How can a helical minibinder grip a beta sheet on which aromatic and aliphatic side chains lie among acidic ones? It has to cover nonpolar surface while leaving nearby charges either paired or in water. That is the problem posed by this site on the PH domain of human Tectonin beta-propeller repeat-containing protein 1.

Target sequence: KTGALQWWCDWKPHKWVDVRLALEQFTGHDGVRDSILFIYYVVHEEKKYIHIFLNEVVALVPVLNETKHSFALYTPERTRQRWPVRLAAATEQDMNDWLALLSLSCC

Starting binder sequence: MSREEFKRQLREVIRAAERFLRTPSQGNYLDTVRKIIRLHFAISDEDLRLLLAQALRAMRRMVKGINVEENRRELRSLIRRMRRFLQ

All structures and binding effects here are computed, and only experiments could confirm them. Each design makes one replacement in the binder and is compared with the best design so far.

Problem: What happens when R57K exchanges one positive side chain for another in the binder's third helix?

Solution: The predicted effect is strongly negative. In the starting binder, Arg57 lies against target Phe26, Gly28 and Asp34 and forms salt bridges with Asp30 and Asp34. The lysine variant cannot be placed reliably on the target, so its contacts are unknown. Arginine's broad guanidinium group may span the aspartates in a way that lysine's single amine cannot.

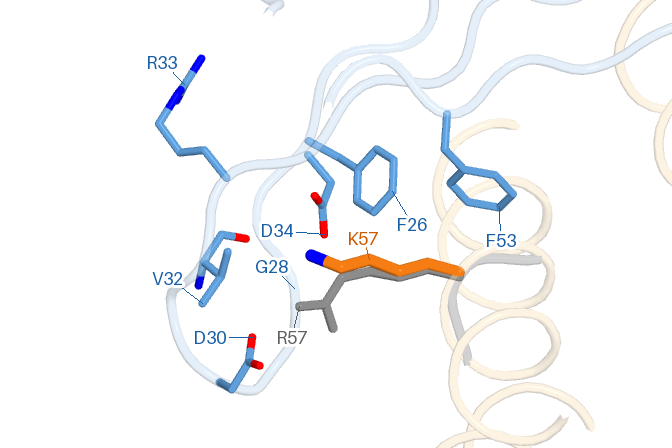
R57K laid onto the earlier pose near target Phe26, Asp30 and Asp34, with the old side chain gray, the new one orange and target residues blue. Here and below, any dashes link polar atoms that lie close in one sampled model; the discussion ignores those that don't recur across predictions.

Problem: How does V33W, which puts a large aromatic ring in the second helix, affect the design?

Solution: It has a large negative predicted effect. Binder Val33 rests against target His51, whereas the tryptophan design yields no trustworthy bound arrangement. The indole is probably too bulky for the space between helix and sheet, and valine stays.

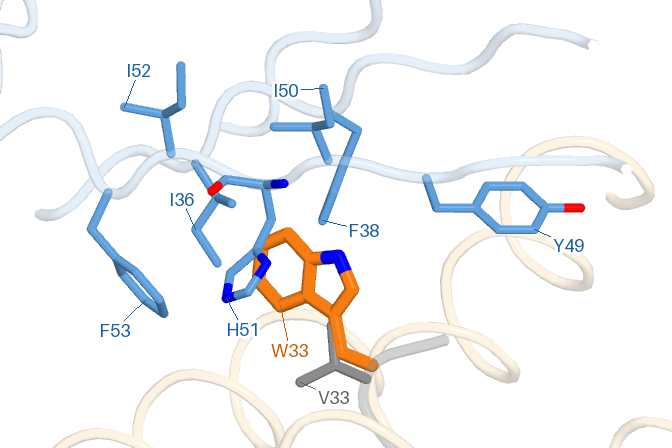
V33W laid onto the earlier pose, with target Phe38, Tyr49, His51 and Phe53.

Problem: What follows from R34Q, which trades a charge in the second helix for a neutral amide?

Solution: The predicted effect is positive, and this becomes the best design so far. Binder Arg34 only grazes target Tyr49, while Gln34 settles against it. A shorter side chain that is still polar may fit more easily beside the ring. The gain comes even though binder Glu70 now sits near the like charge of target Asp30.

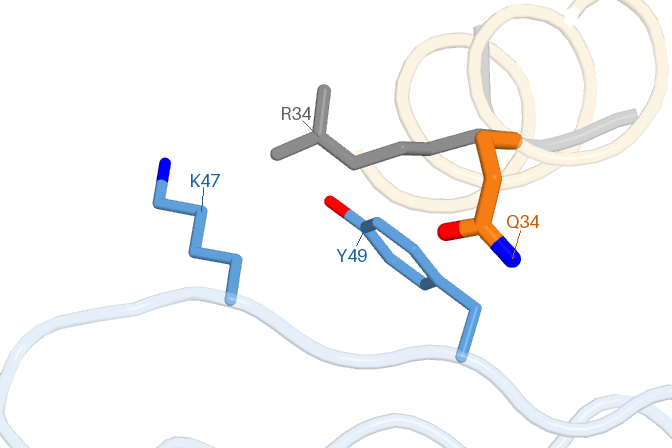
R34Q beside target Lys47 and Tyr49.

Problem: With Gln34 in the binder, what does trimming the second helix with I37A do?

Solution: The prediction is positive, so Ala37 is carried forward with Gln34. Binder Ile37 touches target Phe38, Tyr49 and His51; alanine gives up His51 and keeps the others. Elsewhere, binder Arg61 gains a salt bridge to target Asp30. Alanine favors helices, and its small size may let this one sit more comfortably over the aromatic rings.

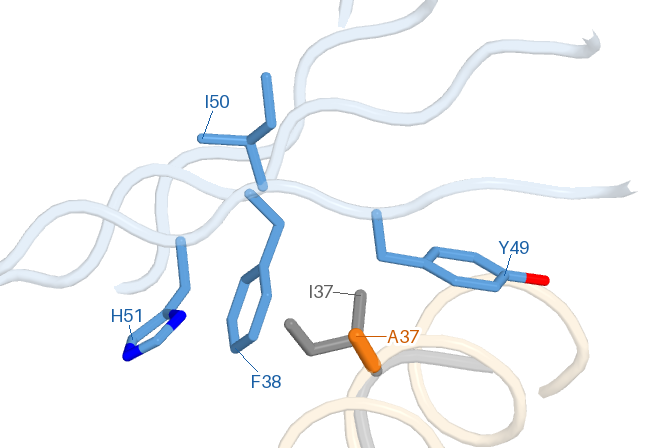
I37A facing target Phe38, Tyr49 and His51.

Problem: F41L makes an aromatic residue of the second helix aliphatic. How does the design fare?

Solution: The computed effect is strongly negative. Binder Phe41 spreads across target Arg20, Leu21, Ala22, Phe38, Ile39, Tyr40 and Tyr49, but leucine reaches only Tyr40 and Lys47. Binder Ala37 also loses target Phe38, and new contacts at binder positions 33, 34 and 40 do not compensate. This patch seems to need the broad face of a ring as well as nonpolar character.

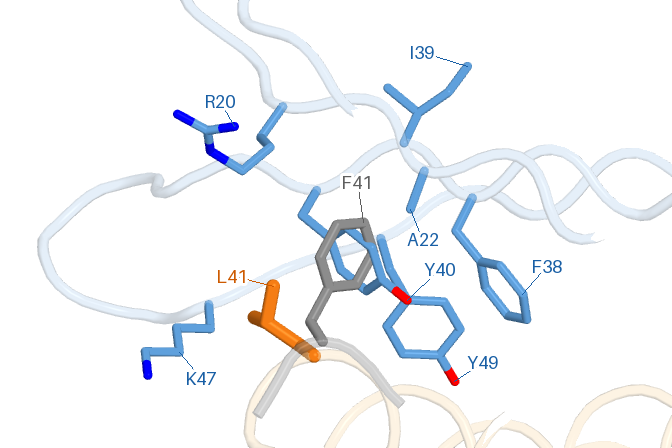
F41L among target Ala22, Phe38, Tyr40, Lys47 and Tyr49.

Problem: What does R57K do in a binder that now carries R34Q/I37A?

Solution: Again the predicted effect is large and negative. This time there is a pose to examine: binder Lys57 keeps target Phe26 and the salt bridge to Asp34, but loses Gly28 and the bridge to Asp30. That supports the inference that arginine's reach and forked end matter beyond its charge.

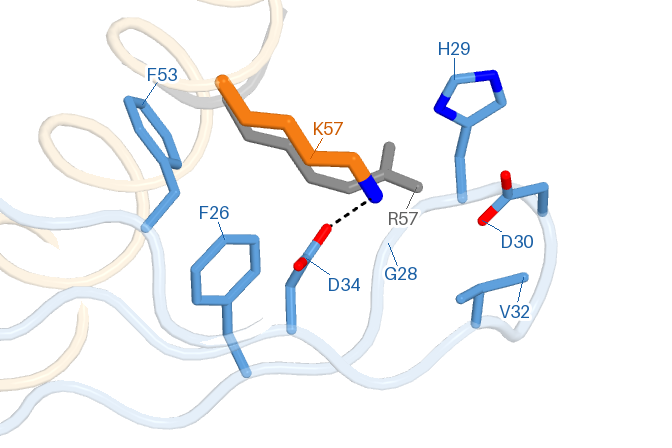
R57K with target Phe26, Gly28, Asp30 and Asp34.

Problem: What is the result of enlarging a nonpolar residue in the third helix with L56W?

Solution: A strongly negative effect is predicted. Binder Leu56 meets target Ile36 and Phe38 in the nonpolar middle of the site. With tryptophan, no dependable complex emerges. Crowding is a plausible cause, since a rigid double ring has few ways to fit a space suited to leucine.

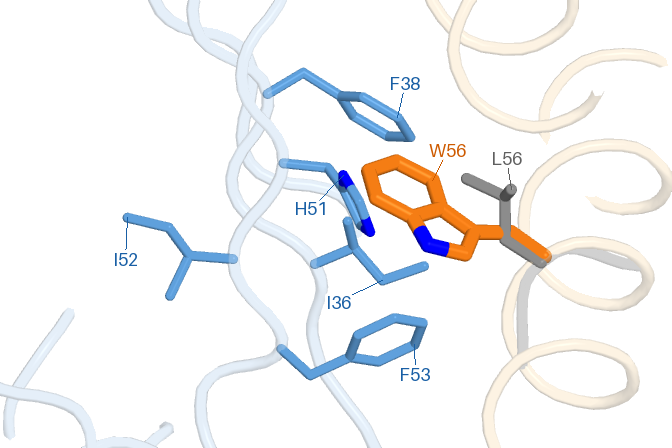
L56W laid onto the earlier pose, near target Ile36, Phe38 and Phe53.

Problem: V33N introduces a polar group into the second helix with little change in size. What follows?

Solution: The predicted effect is negative. Binder Asn33 still touches target His51, but binder Tyr29 loses both its hydrogen bond and its packing with that histidine. New contacts from binder Leu56 to target His51 and Phe53 do not make up the difference. Taken with V33W, this suggests that position 33 suits a residue both compact and nonpolar.

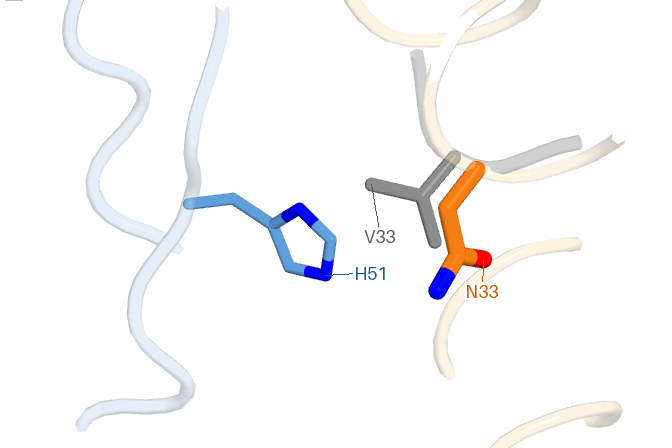
V33N next to target His51.

Problem: How does the design respond to E70H, which removes a negative charge from the fourth helix?

Solution: The modelled effect is strongly negative. Like binder Glu70, His70 lies against target His29 and hydrogen bonds to it, and the replacement also removes a like charge near target Asp30. These contacts do not explain the result.

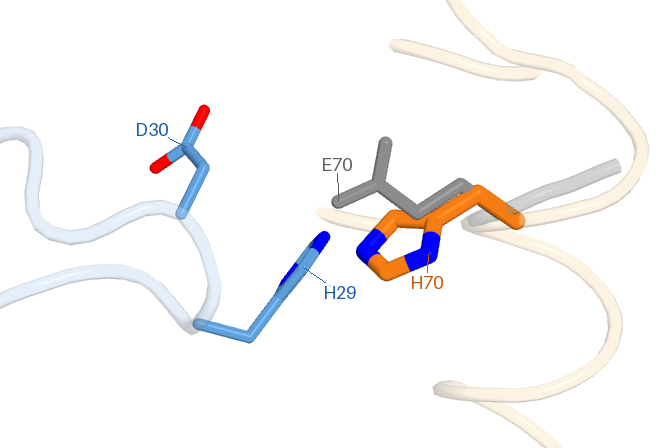
E70H with target His29 and Asp30.

Problem: What comes of F41M, which places a flexible, sulfur-containing chain in the second helix?

Solution: Its predicted effect is large and negative. Of the broad patch under binder Phe41, methionine retains only target Tyr40 and Tyr49. As with leucine, binder Ala37 loses target Phe38 and binder Arg57 loses target Gly28. The shared pattern suggests that the phenyl ring helps seat the binder well beyond its own neighborhood.

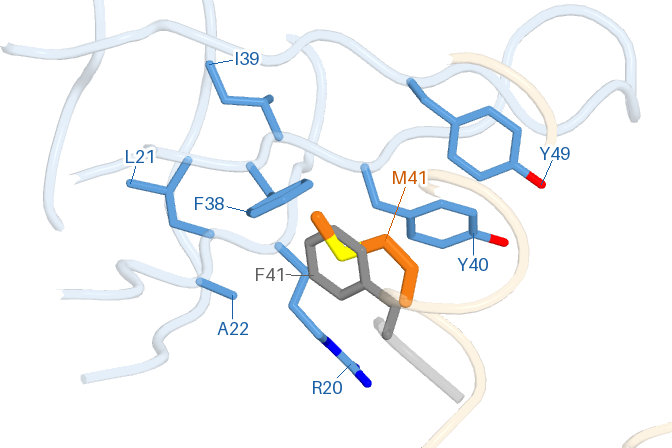
F41M among target Ala22, Phe38, Tyr40 and Tyr49.

Problem: E74D shortens an acidic side chain in the fourth helix. What is the effect?

Solution: The predicted effect is about neutral, and Glu74 is kept. Both glutamate and aspartate touch target His29, so this loop contact appears tolerant of a change in length.

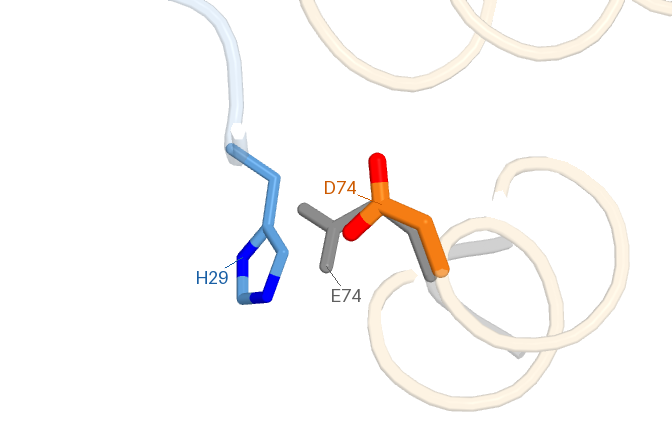
E74D beside target His29.

Problem: What happens when A53L enlarges a nonpolar residue in the third helix?

Solution: The predicted effect is strongly positive, and Leu53 joins Gln34 and Ala37 in the best design so far. Binder Ala53 touches target Glu24 and Phe26; leucine keeps both and extends to Phe38, probably filling space that a methyl group leaves empty.

The surroundings adjust too. Binder Arg38 gains a salt bridge to target Glu46, and binder His40 and Phe41 come to rest against target Glu24. In exchange, His40 leaves target Phe38, and Phe41 leaves target Arg20 and Leu21. Compare L56W, just one helical turn away: the value of added bulk seems to depend on its shape and on the room available.

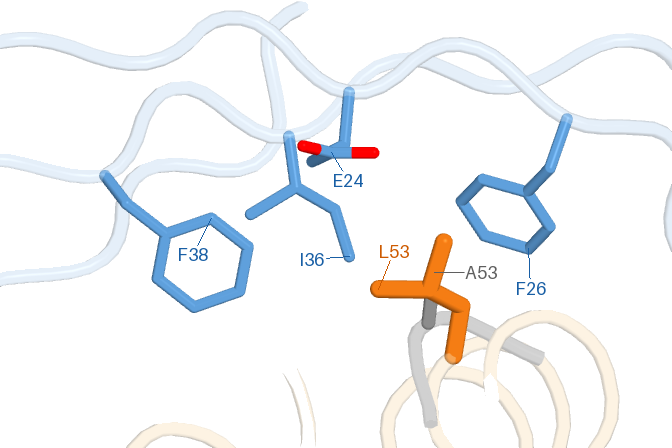
A53L facing target Glu24, Phe26, Ile36 and Phe38.

Problem: L50I moves a side-chain branch closer to the backbone of the third helix. How does that play out?

Solution: The prediction is essentially unchanged, so Leu50 stays. Leucine contacts target Phe26, while isoleucine has no consistent partner on the target. The loss may cost little because other binder residues, including Leu53 and Arg57, also cover that ring.

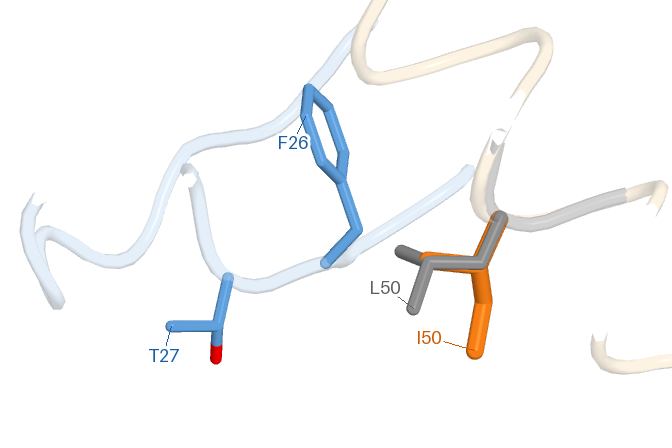
L50I near target Phe26 and Thr27.

Problem: What does K64R, a swap of basic residues in the third helix, do?

Solution: Its computed effect is roughly neutral, and Lys64 is retained. Either residue lies against target Glu56 and forms a salt bridge with it, although the variant loses the bridge between binder Arg38 and target Glu46. Unlike binder position 57, this one seems content with either positive group.

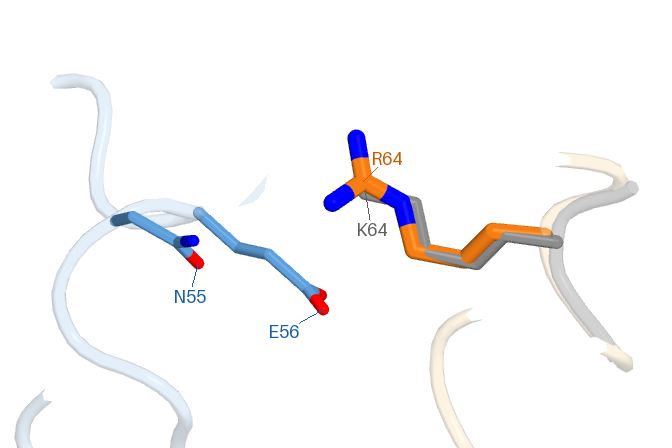
K64R with target Asn55 and Glu56.

Problem: How does E74V, which turns an acidic residue of the fourth helix nonpolar, compare?

Solution: Little change is predicted, and the replacement is not carried forward. Binder Val74 touches target His29 just as glutamate does. Added contacts from binder Gln54 to target Gly28 and from binder Leu56 to target Ile36 bring no clear benefit. Charge appears dispensable at position 74.

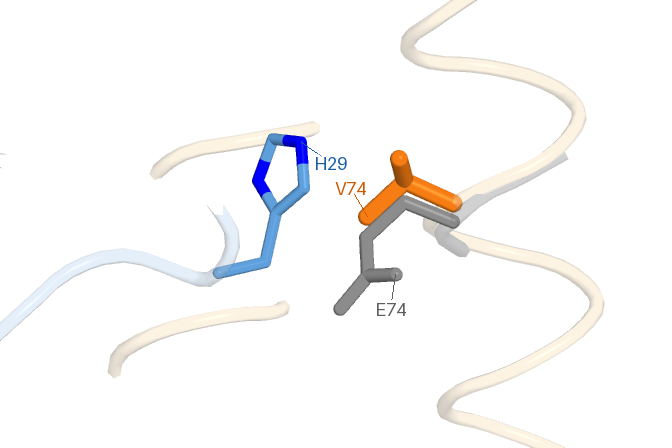
E74V beside target His29.

Problem: What does E70H do now that the binder contains Leu53?

Solution: Here the predicted effect is about neutral, and Glu70 stays. Glutamate hydrogen bonds to target His29, whereas histidine makes no lasting contact with the target. The same replacement is strongly negative in the predictions before A53L. Better central packing might make this edge less important, but the contacts do not establish why the outcomes differ.

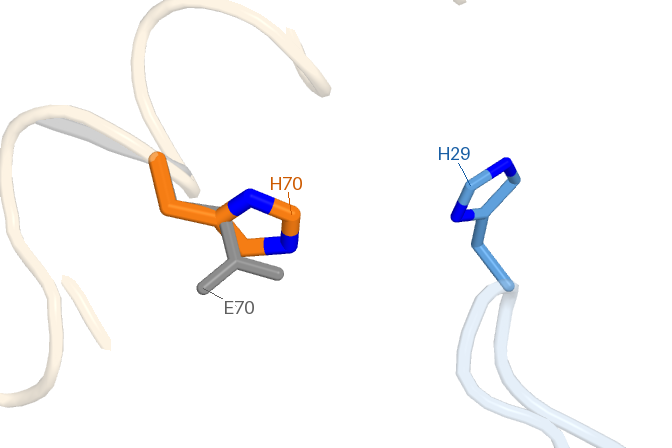
E70H near target His29.

The best design overall is R34Q/I37A/A53L, whose predicted effect relative to the start is strongly positive and whose interface is modelled with confidence.

Final binder sequence: MSREEFKRQLREVIRAAERFLRTPSQGNYLDTVQKIARLHFAISDEDLRLLLLQALRAMRRMVKGINVEENRRELRSLIRRMRRFLQ

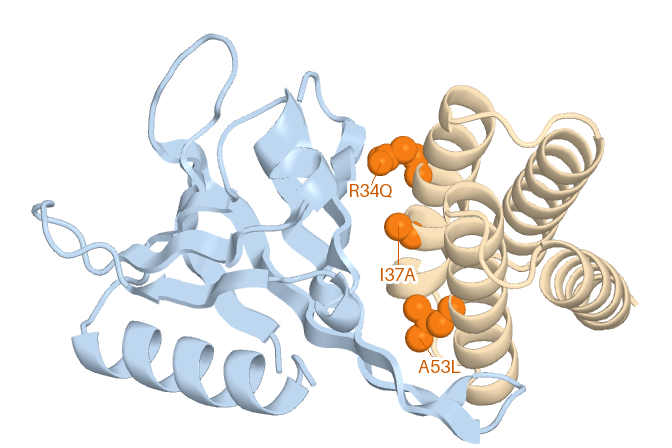
The whole final complex, with the target pale blue, the binder pale orange and the R34Q/I37A/A53L side chains as orange spheres.

For this target, the predictions favor a nonpolar center sized to the sheet. The binder does best with an aromatic Phe41, a small Ala37 and leucines at 53 and 56, all gathered around target Phe38. Beside them, a compact, nonpolar Val33 suits target His51, and a neutral Gln34 lies along target Tyr49 and hydrogen bonds to its backbone.

Around that center, the favored design answers the target's acids with positive charges. Binder position 57 calls for arginine, which reaches both target Asp30 and Asp34, while position 64 accepts lysine or arginine opposite target Glu56. Binder Arg49 pairs with target Glu24, and binder Arg60 with target Glu56 and Glu77, though neither is varied here. Binder positions 50 and 74 tolerate the replacements tried, and glutamate is the safer choice at 70. The predictions argue against tryptophan at 33 or 56, asparagine at 33, leucine or methionine at 41, and lysine at 57.